Substitutions in a nanobody directed at a nucleoside 2-deoxyribosyltransferase

The target is a nucleoside 2-deoxyribosyltransferase from Atopobiaceae.

Target sequence: MSETKPEDVFRGEQCFISGPVTGVENRNKPAFDAVKKWLLYEGAEVAYNPTEDINPDISWEEAMRTCIRVLAEYPFSVLVCLPGSLESSGSTLEQSIAEALDMKIVYLDQSAVDKLKAEVGV

Starting nanobody, numbered sequentially along the chain: QVQLVESGGGLVQAGGSLRLSCAASERISDFKIMGWFRQAPGKEREFVAAIRSSDGSTDYADSVKGRFTISRDNNKNTISLQMNSLKPEDTAVYYCAAPSITITSLSPRWFKHWGQGTQVTVSS

Structure prediction before any mutation:
């Protein structure tokens, strides 16, 4: 029985989760956490959640330097963009880098993320 | 810079035991996961065992399950690998490793901090 999507879009992929942090309640961590859990459930090899690594007390520039370094140093294949990513200065930069690195870019809508947050309990 | 230093390798007869230790320059509780990998001559580096800081949960390669035990000592700031019932195919250089980021993969390419390794040789 195949309830899986025909492409298995995330199976075996190395996913970097991108999205707005600054100015979002709780640094948008519930959305990052829920999407991470979901990507792993879908079979991703890696689901990187930058809100787990980035100290909330560092400057925007330091956080951005870290994300750029991580995107460049690790073999990510998919950038997974949370709602609001097109209006986020950090995420739009990450999207430009992902394009330059020939990564696949996937955009999630708000209703999908809200459903994921409810299902994984975050 | 994170430094990892392995010790405890050596020559042992098949059926014997060794205990490897890995000392870290940073607090090991700051790493979400740490692990042991090995590389036999002419082969790729492969996963052996890992331990998570959050709940102490462990993972083992199928080839070592039931024979090897990874453990953590936060007071001594070390992780260890107890290797029992050693076989000649366990002969390899053993590496302690940790990632520089929070990862979910046990593939060596996601680990950035590596020790220089300790040789384990199991004679028949």
């Amino acid at each position: 029985m195949s309830e899986t999507k025909p492409e298995d879009v995330f199976r075996g992929e190395q996913c970097f989760i991108s999205g707005p942090v600054t100015g979002v309640e709780n640094r948008n961590k519930p959305a990052f956490d829920a999407v991470k859990k979901w990507l792993l459930y879908e079979g991703a090899e890696v689901a990187y959640n930058p809100t787990e690594d980035i100290n909330p007390d560092i400057s925007w520039e330091e956080a951005m330097r870290t994300c750029i370094r991580v995107l460049a140093e690790y073999p990510f294949s998919v950038l997974v963009c949370l709602p609001g990513s097109l209006e986020s200065s950090g995420s739009t930069l990450e999207q430009s880098i992902a394009e330059a690195l020939d990564m696949k870019i996937v955009y999630l809508d708000q209703s999908a993320v809200d459903k994921l947050k409810a299902e994984v309990g975050v | 810079q994170v430094q990892l230093v392995e010790s405890g390798g050596g020559l042992v007869q098949a059926g014997g035991s060794l205990r490897l230790s890995c000392a870290a320059s940073e607090r090991i509780s700051d790493f979400k996961i740490m692990g042991w990998f090995r590389q036999a001559p002419g082969k790729e580096r492969e996963f052996v065992a890992a331990i998570r800081s959050s709940d102490g949960s462990t993972d083992y390669a199928d080839s070592v399950k039931g024979r090897f035990t990874i453990s953590r000592d936060n007071n001594k700031n070390t992780i260890s690998l107890q290797m029992n019932s050693l076989k000649p195919e366990d002969t390899a250089v053993y590496y302690c490793a940790a990632p520089s980021i929070t990862i979910t993969s046990l593939s060596p390419r996601w680990f950035k901090h590596w020790g220089q390794g300790t040789q384990v040789t199991v004679s028949s």

All structures and binding effects described here are computed predictions that await experimental testing.

The first candidate is S100H/W110M, both in the nanobody's CDR3 loop. Ser100 hydrogen-bonds to the target's Tyr74, while Trp110 lies against target residues Gln14, Val46, Tyr74, Pro75 and Phe76 and hydrogen-bonds to Glu45. Predicted binding is greatly reduced, and no reliable binding arrangement emerges. Methionine probably cannot cover this largely nonpolar patch as a broad ring does, though histidine may contribute to the loss.

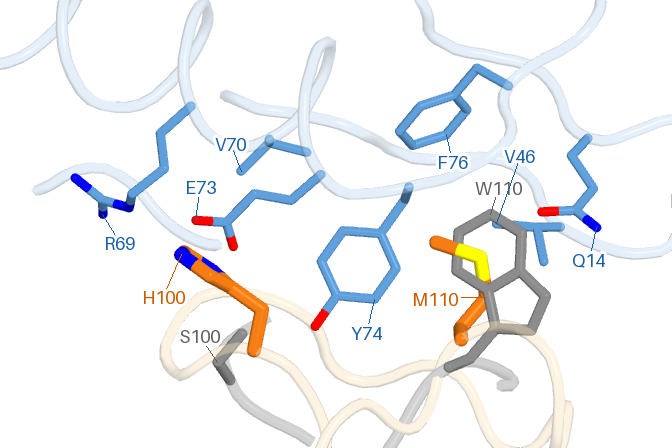
W110M and S100H, with old side chains gray, new ones orange and target residues, including Val46, Tyr74 and Phe76, blue. These views use one predicted model apiece and draw its polar contacts as dashes; the description keeps to bonds found in a majority of the models.

K32Y/S100E changes Lys32 in CDR1, which has no lasting target contact, and Ser100, the partner of target Tyr74. This is a better predicted binder and becomes the best design so far. Glu100 keeps the hydrogen bond and adds a salt bridge to target Arg69, despite lying near the like-charged Glu73. Nanobody Lys112 trades its contacts with Tyr74 and the Glu73 backbone for a salt bridge to Glu73. The new charge pairs likely help, although Tyr32, also without steady contact, could act indirectly.

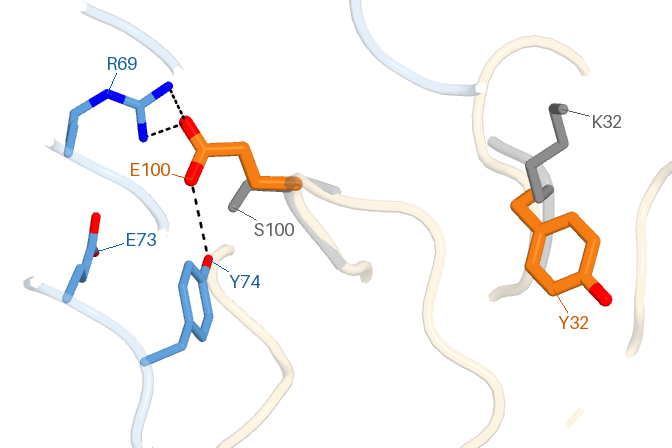
S100E and K32Y, shown with target Arg69, Glu73 and Tyr74.

T102S/W110F shrinks Thr102, which hydrogen-bonds to target Asp53 through backbone and side chain, and Trp110, on the patch around target Pro75. A large predicted loss follows, with no dependable model of the complex. Even these conservative substitutions remove nonpolar bulk, and either could loosen the fit.

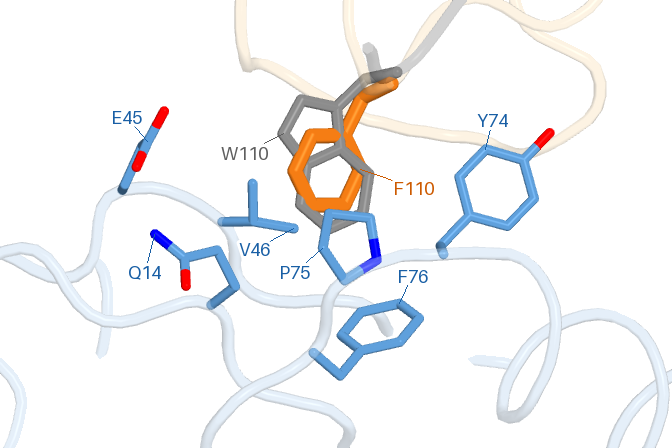
W110F beside target Val46, Tyr74, Pro75 and Phe76.

Next is I101L/R109V. Ile101 rests against target Tyr48, Val70 and Tyr74, while Arg109 touches Pro75 and forms a salt bridge with Glu45. Predicted affinity increases, making this the best design so far. Leu101 and Val109 keep the packing partners, but the salt bridge goes, as does Trp110's hydrogen bond to Glu45. Nanobody Glu100 now packs against target Tyr74, and the Thr102 backbone bonds to target Lys36. The loop may be seated more snugly, though neither substitution can be credited alone.

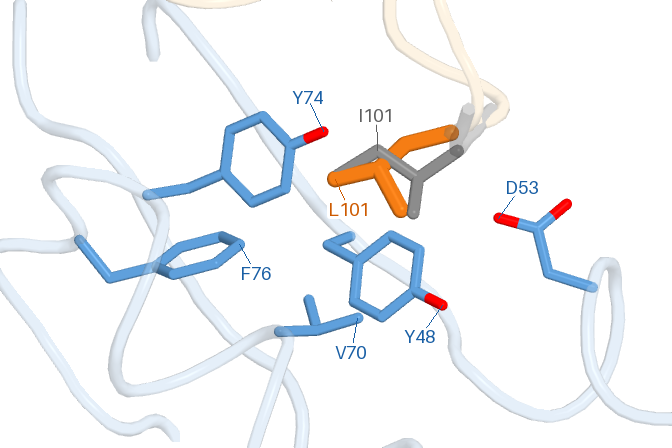
I101L among target Tyr48, Val70 and Tyr74.

L101D/T102V replaces Leu101, in the target's Tyr48, Val70 and Tyr74 cluster, and Thr102, bonded to target Lys36 and Asp53. The candidate is a much poorer predicted binder and cannot be placed with confidence. Burying aspartate among nonpolar groups is probably costly, and valine lacks threonine's hydrogen-bonding hydroxyl.

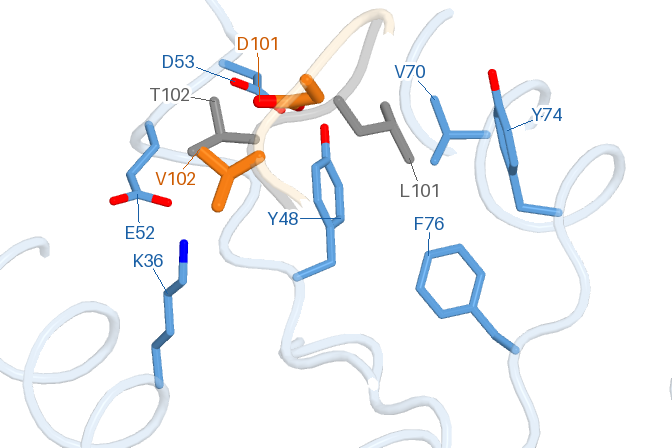
L101D and T102V overlaid on the earlier design's pose, with target Tyr48, Asp53 and Val70.

V109Y/W110T alters Val109, which touches target Pro75, and Trp110, which spreads across Pro75 and its surroundings. Predicted affinity decreases sharply, leaving the binding position uncertain. Threonine is likely too small for the patch, and a ring one position earlier does not appear to compensate.

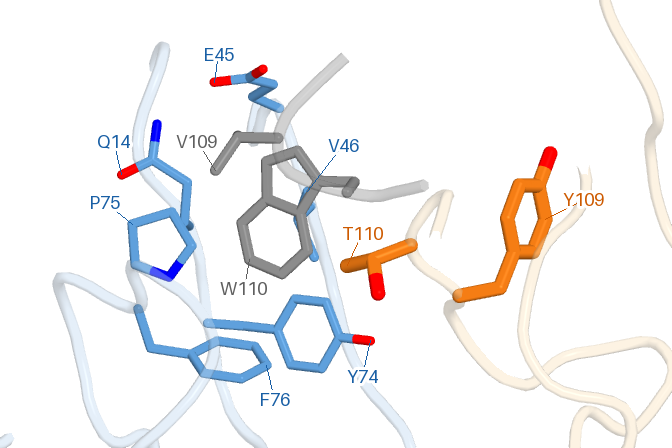
W110T and V109Y overlaid on the earlier design's pose, near target Tyr74, Pro75 and Phe76.

In T102M/S105K, the outgoing residues are Thr102, bonded to target Lys36 and Asp53, and Ser105, which touches and hydrogen-bonds to target Glu45. The result is a large predicted loss. Met102 keeps the backbone bond to Lys36 but only leans against Glu52 and Asp53, while Lys105 forms a salt bridge with Glu45 and touches Val46. Losing the Asp53 hydrogen bonds may outweigh the new charge pair.

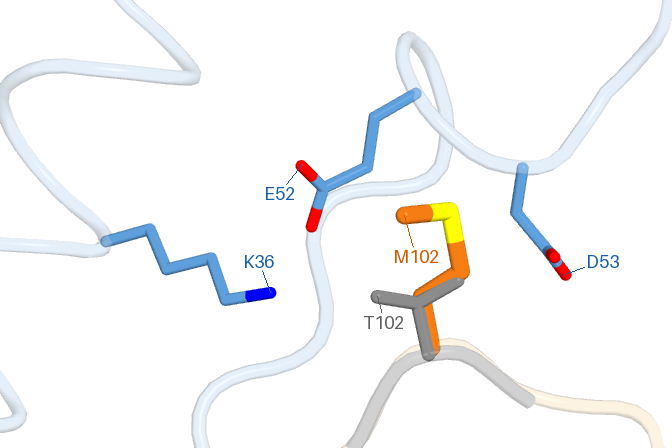
T102M with target Lys36, Glu52 and Asp53.

T102E/W110I exchanges the threonine bonded to target Asp53 and the tryptophan lying against target Tyr74 and Phe76. Predicted binding is severely reduced, and no convincing complex forms. Glutamate would face the acidic Glu52 and Asp53, and isoleucine offers no flat ring, so both are plausible causes.

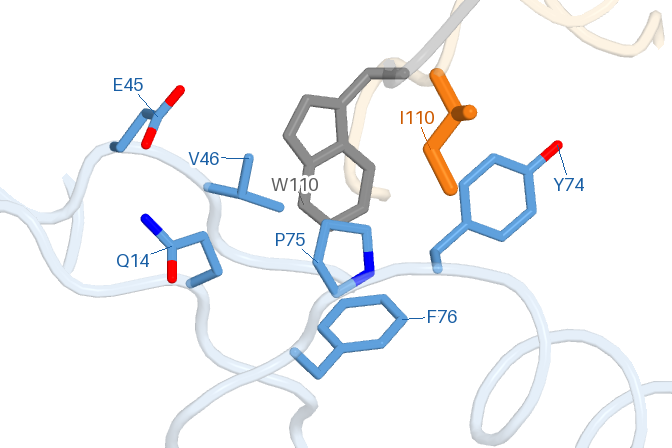
W110I overlaid on the earlier design's pose, with target Val46, Tyr74 and Phe76.

L101I/V109I restores isoleucine where Leu101 meets target Tyr48, Val70 and Tyr74, and enlarges Val109 beside target Pro75. This is a poorer predicted binder. Both isoleucines retain those partners, but nanobody Glu100 stops packing against Tyr74 and Thr102 loses its bond to target Lys36. Those contacts arrived along with Leu101, suggesting that leucine's shape helps position its neighbors.

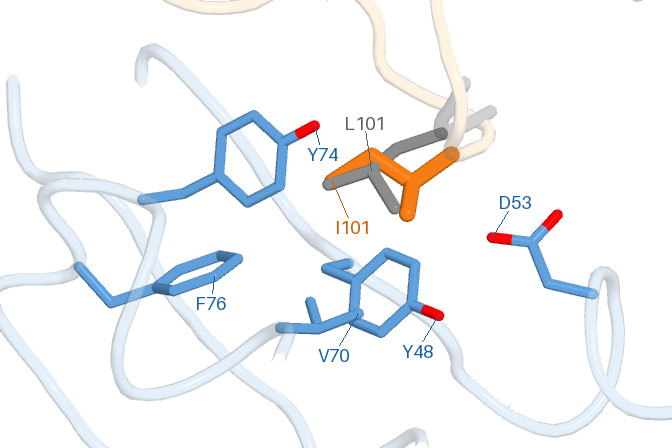
L101I beside target Tyr48, Val70 and Tyr74.

E100T/L101V shortens Glu100, which engages target Arg69 and Tyr74, and Leu101, which packs against target Tyr48, Val70 and Tyr74. Predicted affinity decreases steeply, with no trustworthy placement on the target. Threonine cannot form the salt bridge, and valine probably underfills the space leucine occupies.

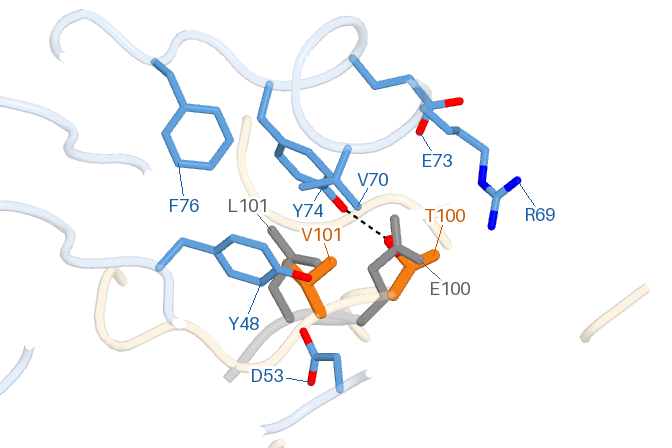
L101V and E100T with target Tyr48, Arg69, Val70 and Tyr74.

L101V/W110E changes Leu101 and Trp110, whose packing sites on the target share Tyr74. The predicted loss is large, and the model finds no clear binding mode. Besides shrinking position 101, the pair would put a negative charge on a mostly nonpolar surface near target Glu45, which is likely unfavorable.

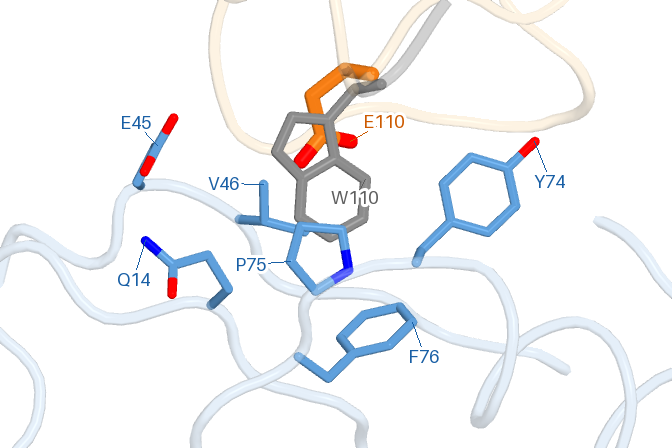
W110E overlaid on the earlier design's pose, near target Glu45, Val46 and Phe76.

E100Q/L101I acts on Glu100, the salt-bridge partner of target Arg69, and Leu101, which rests against target Tyr48, Val70 and Tyr74. This candidate is a far poorer predicted binder. Gln100 only grazes Glu73 and Tyr74. Ile101 keeps its packing partners, but nanobody Thr102 again loses its bond to target Lys36. Since the earlier L101I candidate loses less, the charge at position 100 probably matters.

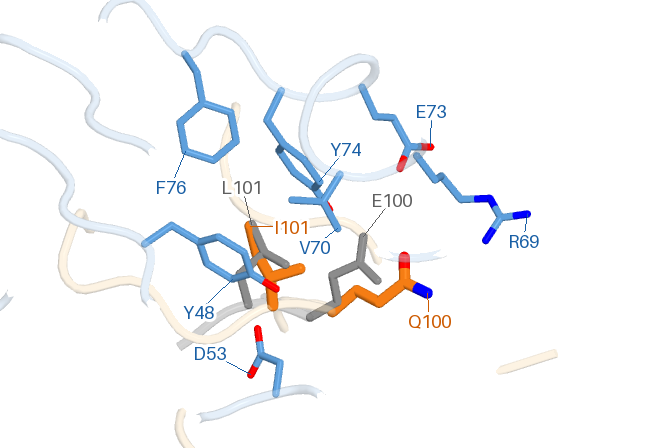
L101I and E100Q with target Tyr48, Arg69, Glu73 and Tyr74.

T102I/K112D replaces Thr102, bonded to target Lys36 and Asp53, and Lys112, which pairs with target Glu73 while lying near the like-charged Arg69. Predicted binding is strongly reduced. Ile102 touches Glu52 and Asp53 without hydrogen bonds. Asp112 packs against and bonds to target Tyr74, while nanobody Glu100 loses both its Tyr74 hydrogen bond and its Arg69 salt bridge. The charge reversal seems to disrupt this network, adding to the losses at position 102.

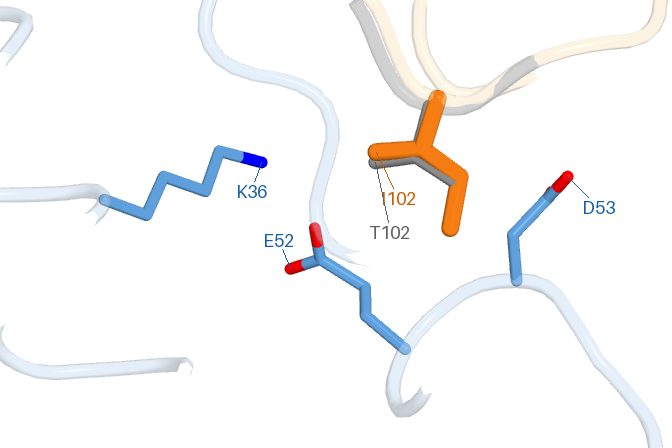
T102I beside target Lys36, Glu52 and Asp53.

T104I/V109I involves Thr104, which only brushes target Leu40 and Glu45, and Val109, against target Pro75. A large predicted loss results, with no reliable bound structure. The old contacts do not explain it. Ile109 is accommodated in an earlier candidate, so Ile104 may crowd the target or distort the loop.

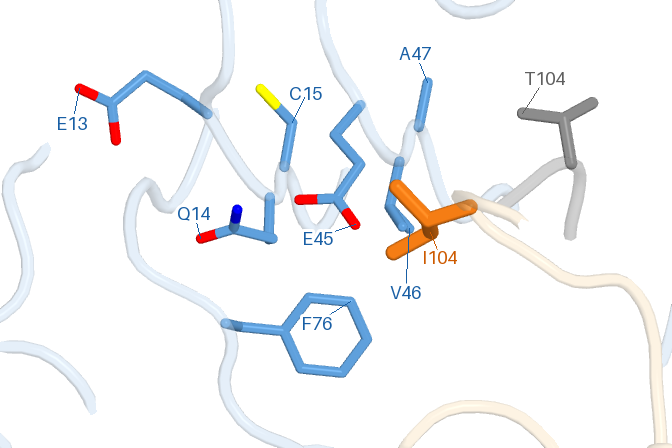
T104I overlaid on the earlier design's pose, near target Gln14, Glu45 and Val46.

With E100M/L101R, the residues replaced are the glutamate paired with target Arg69 and the leucine against target Tyr48 and Val70. Predicted affinity decreases greatly, and the nanobody's position is unresolved. Methionine cannot make the salt bridge, and arginine likely brings too much length and charge to a nonpolar site.

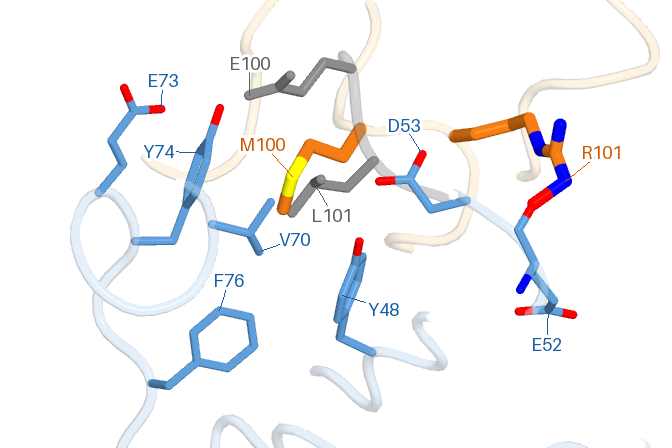
E100M and L101R with target Tyr48, Val70, Glu73 and Tyr74.

T102R/W110Y changes Thr102, bonded to target Lys36 and Asp53, and Trp110, whose target partners include Phe76. Predicted binding is much reduced. Arg102 retains the backbone bonds and touches Glu52 and Asp53, but lacks the side-chain bond to Asp53. Tyr110 hydrogen-bonds to Gln14 and covers most of the patch, yet misses Phe76. Nanobody Ser105 also lets go of target Glu45. Together these changes suggest a looser fit.

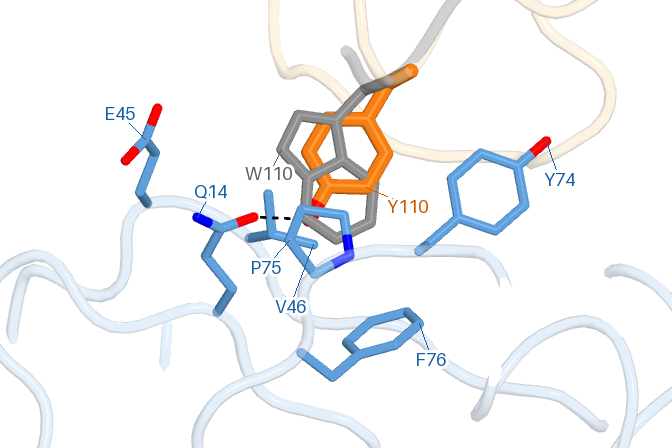
W110Y with target Gln14, Val46, Tyr74 and Phe76.

E100Y/K112N substitutes Glu100 and Lys112, which pair with target Arg69 and Glu73, respectively. The candidate is a much poorer predicted binder, without a well-defined complex. Neutral side chains cannot form these salt bridges, which plausibly accounts for the loss.

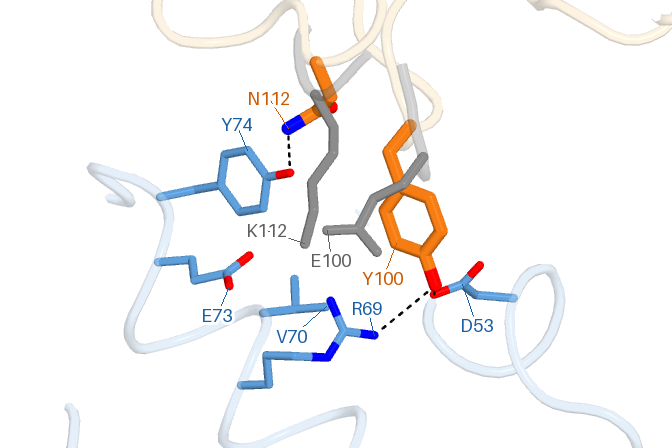
E100Y and K112N with target Arg69, Glu73 and Tyr74.

L101Y/I103T replaces Leu101, against target Tyr48, Val70 and Tyr74, and Ile103, against target Val46. The predicted loss is large. Tyr101 keeps leucine's partners and also touches and hydrogen-bonds to target Asp53, while Thr103 makes only faint contact with Glu45 and Val46. The nanobody's Thr104 gains a backbone bond to target Glu45, but Thr102 loses its backbone bonds and Glu100 its packing. The bulky ring may displace the loop while the smaller threonine gives up nonpolar contact.

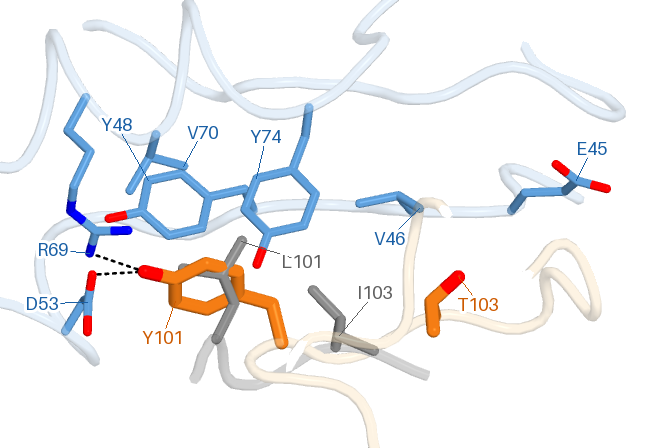
L101Y and I103T with target Val46, Tyr48, Asp53 and Tyr74.

The best design overall carries K32Y/S100E/I101L/R109V. It is a far better predicted binder than the starting nanobody, although its modelled interface is only moderately certain.

Final sequence: QVQLVESGGGLVQAGGSLRLSCAASERISDFYIMGWFRQAPGKEREFVAAIRSSDGSTDYADSVKGRFTISRDNNKNTISLQMNSLKPEDTAVYYCAAPELTITSLSPVWFKHWGQGTQVTVSS

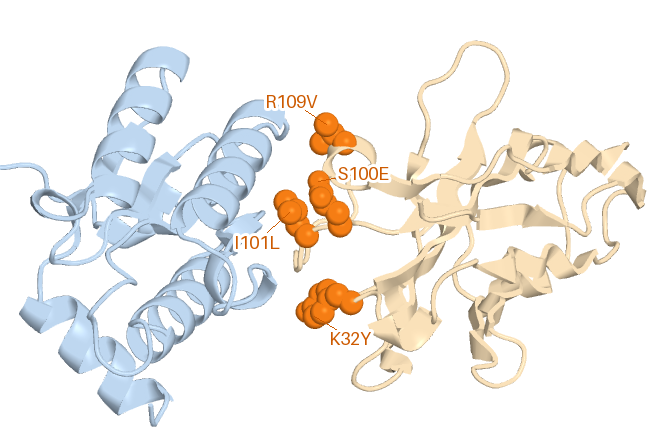
The whole final complex, with the target pale blue, the nanobody pale orange and side chains that differ from the start as orange spheres.

The predictions favor an interface carried by CDR3, with the caution that substitutions come in pairs, so individual preferences are inferred. Nonpolar contact calls for Leu101 against the target's Tyr48, Val70 and Tyr74, and for the broad ring of Trp110 across Gln14, Val46, Tyr74, Pro75 and Phe76. Nanobody Ile103 and Val109 add packing against target Val46 and Pro75.

Around these, the models favor an acidic Glu100 facing target Arg69 and Tyr74, a basic Lys112 facing Glu73, and small hydroxyl-bearing residues: Thr102 for Asp53, with its backbone reaching Lys36, and Ser105 for Glu45. The predictions argue against replacing Trp110 or Thr102, even conservatively, putting charge or a differently shaped side chain at 101, removing the charges at 100 and 112, or adding bulk at 104. A new salt bridge or hydrogen bond brings no predicted gain in the candidates that also give up the hydrogen bonds of Thr102.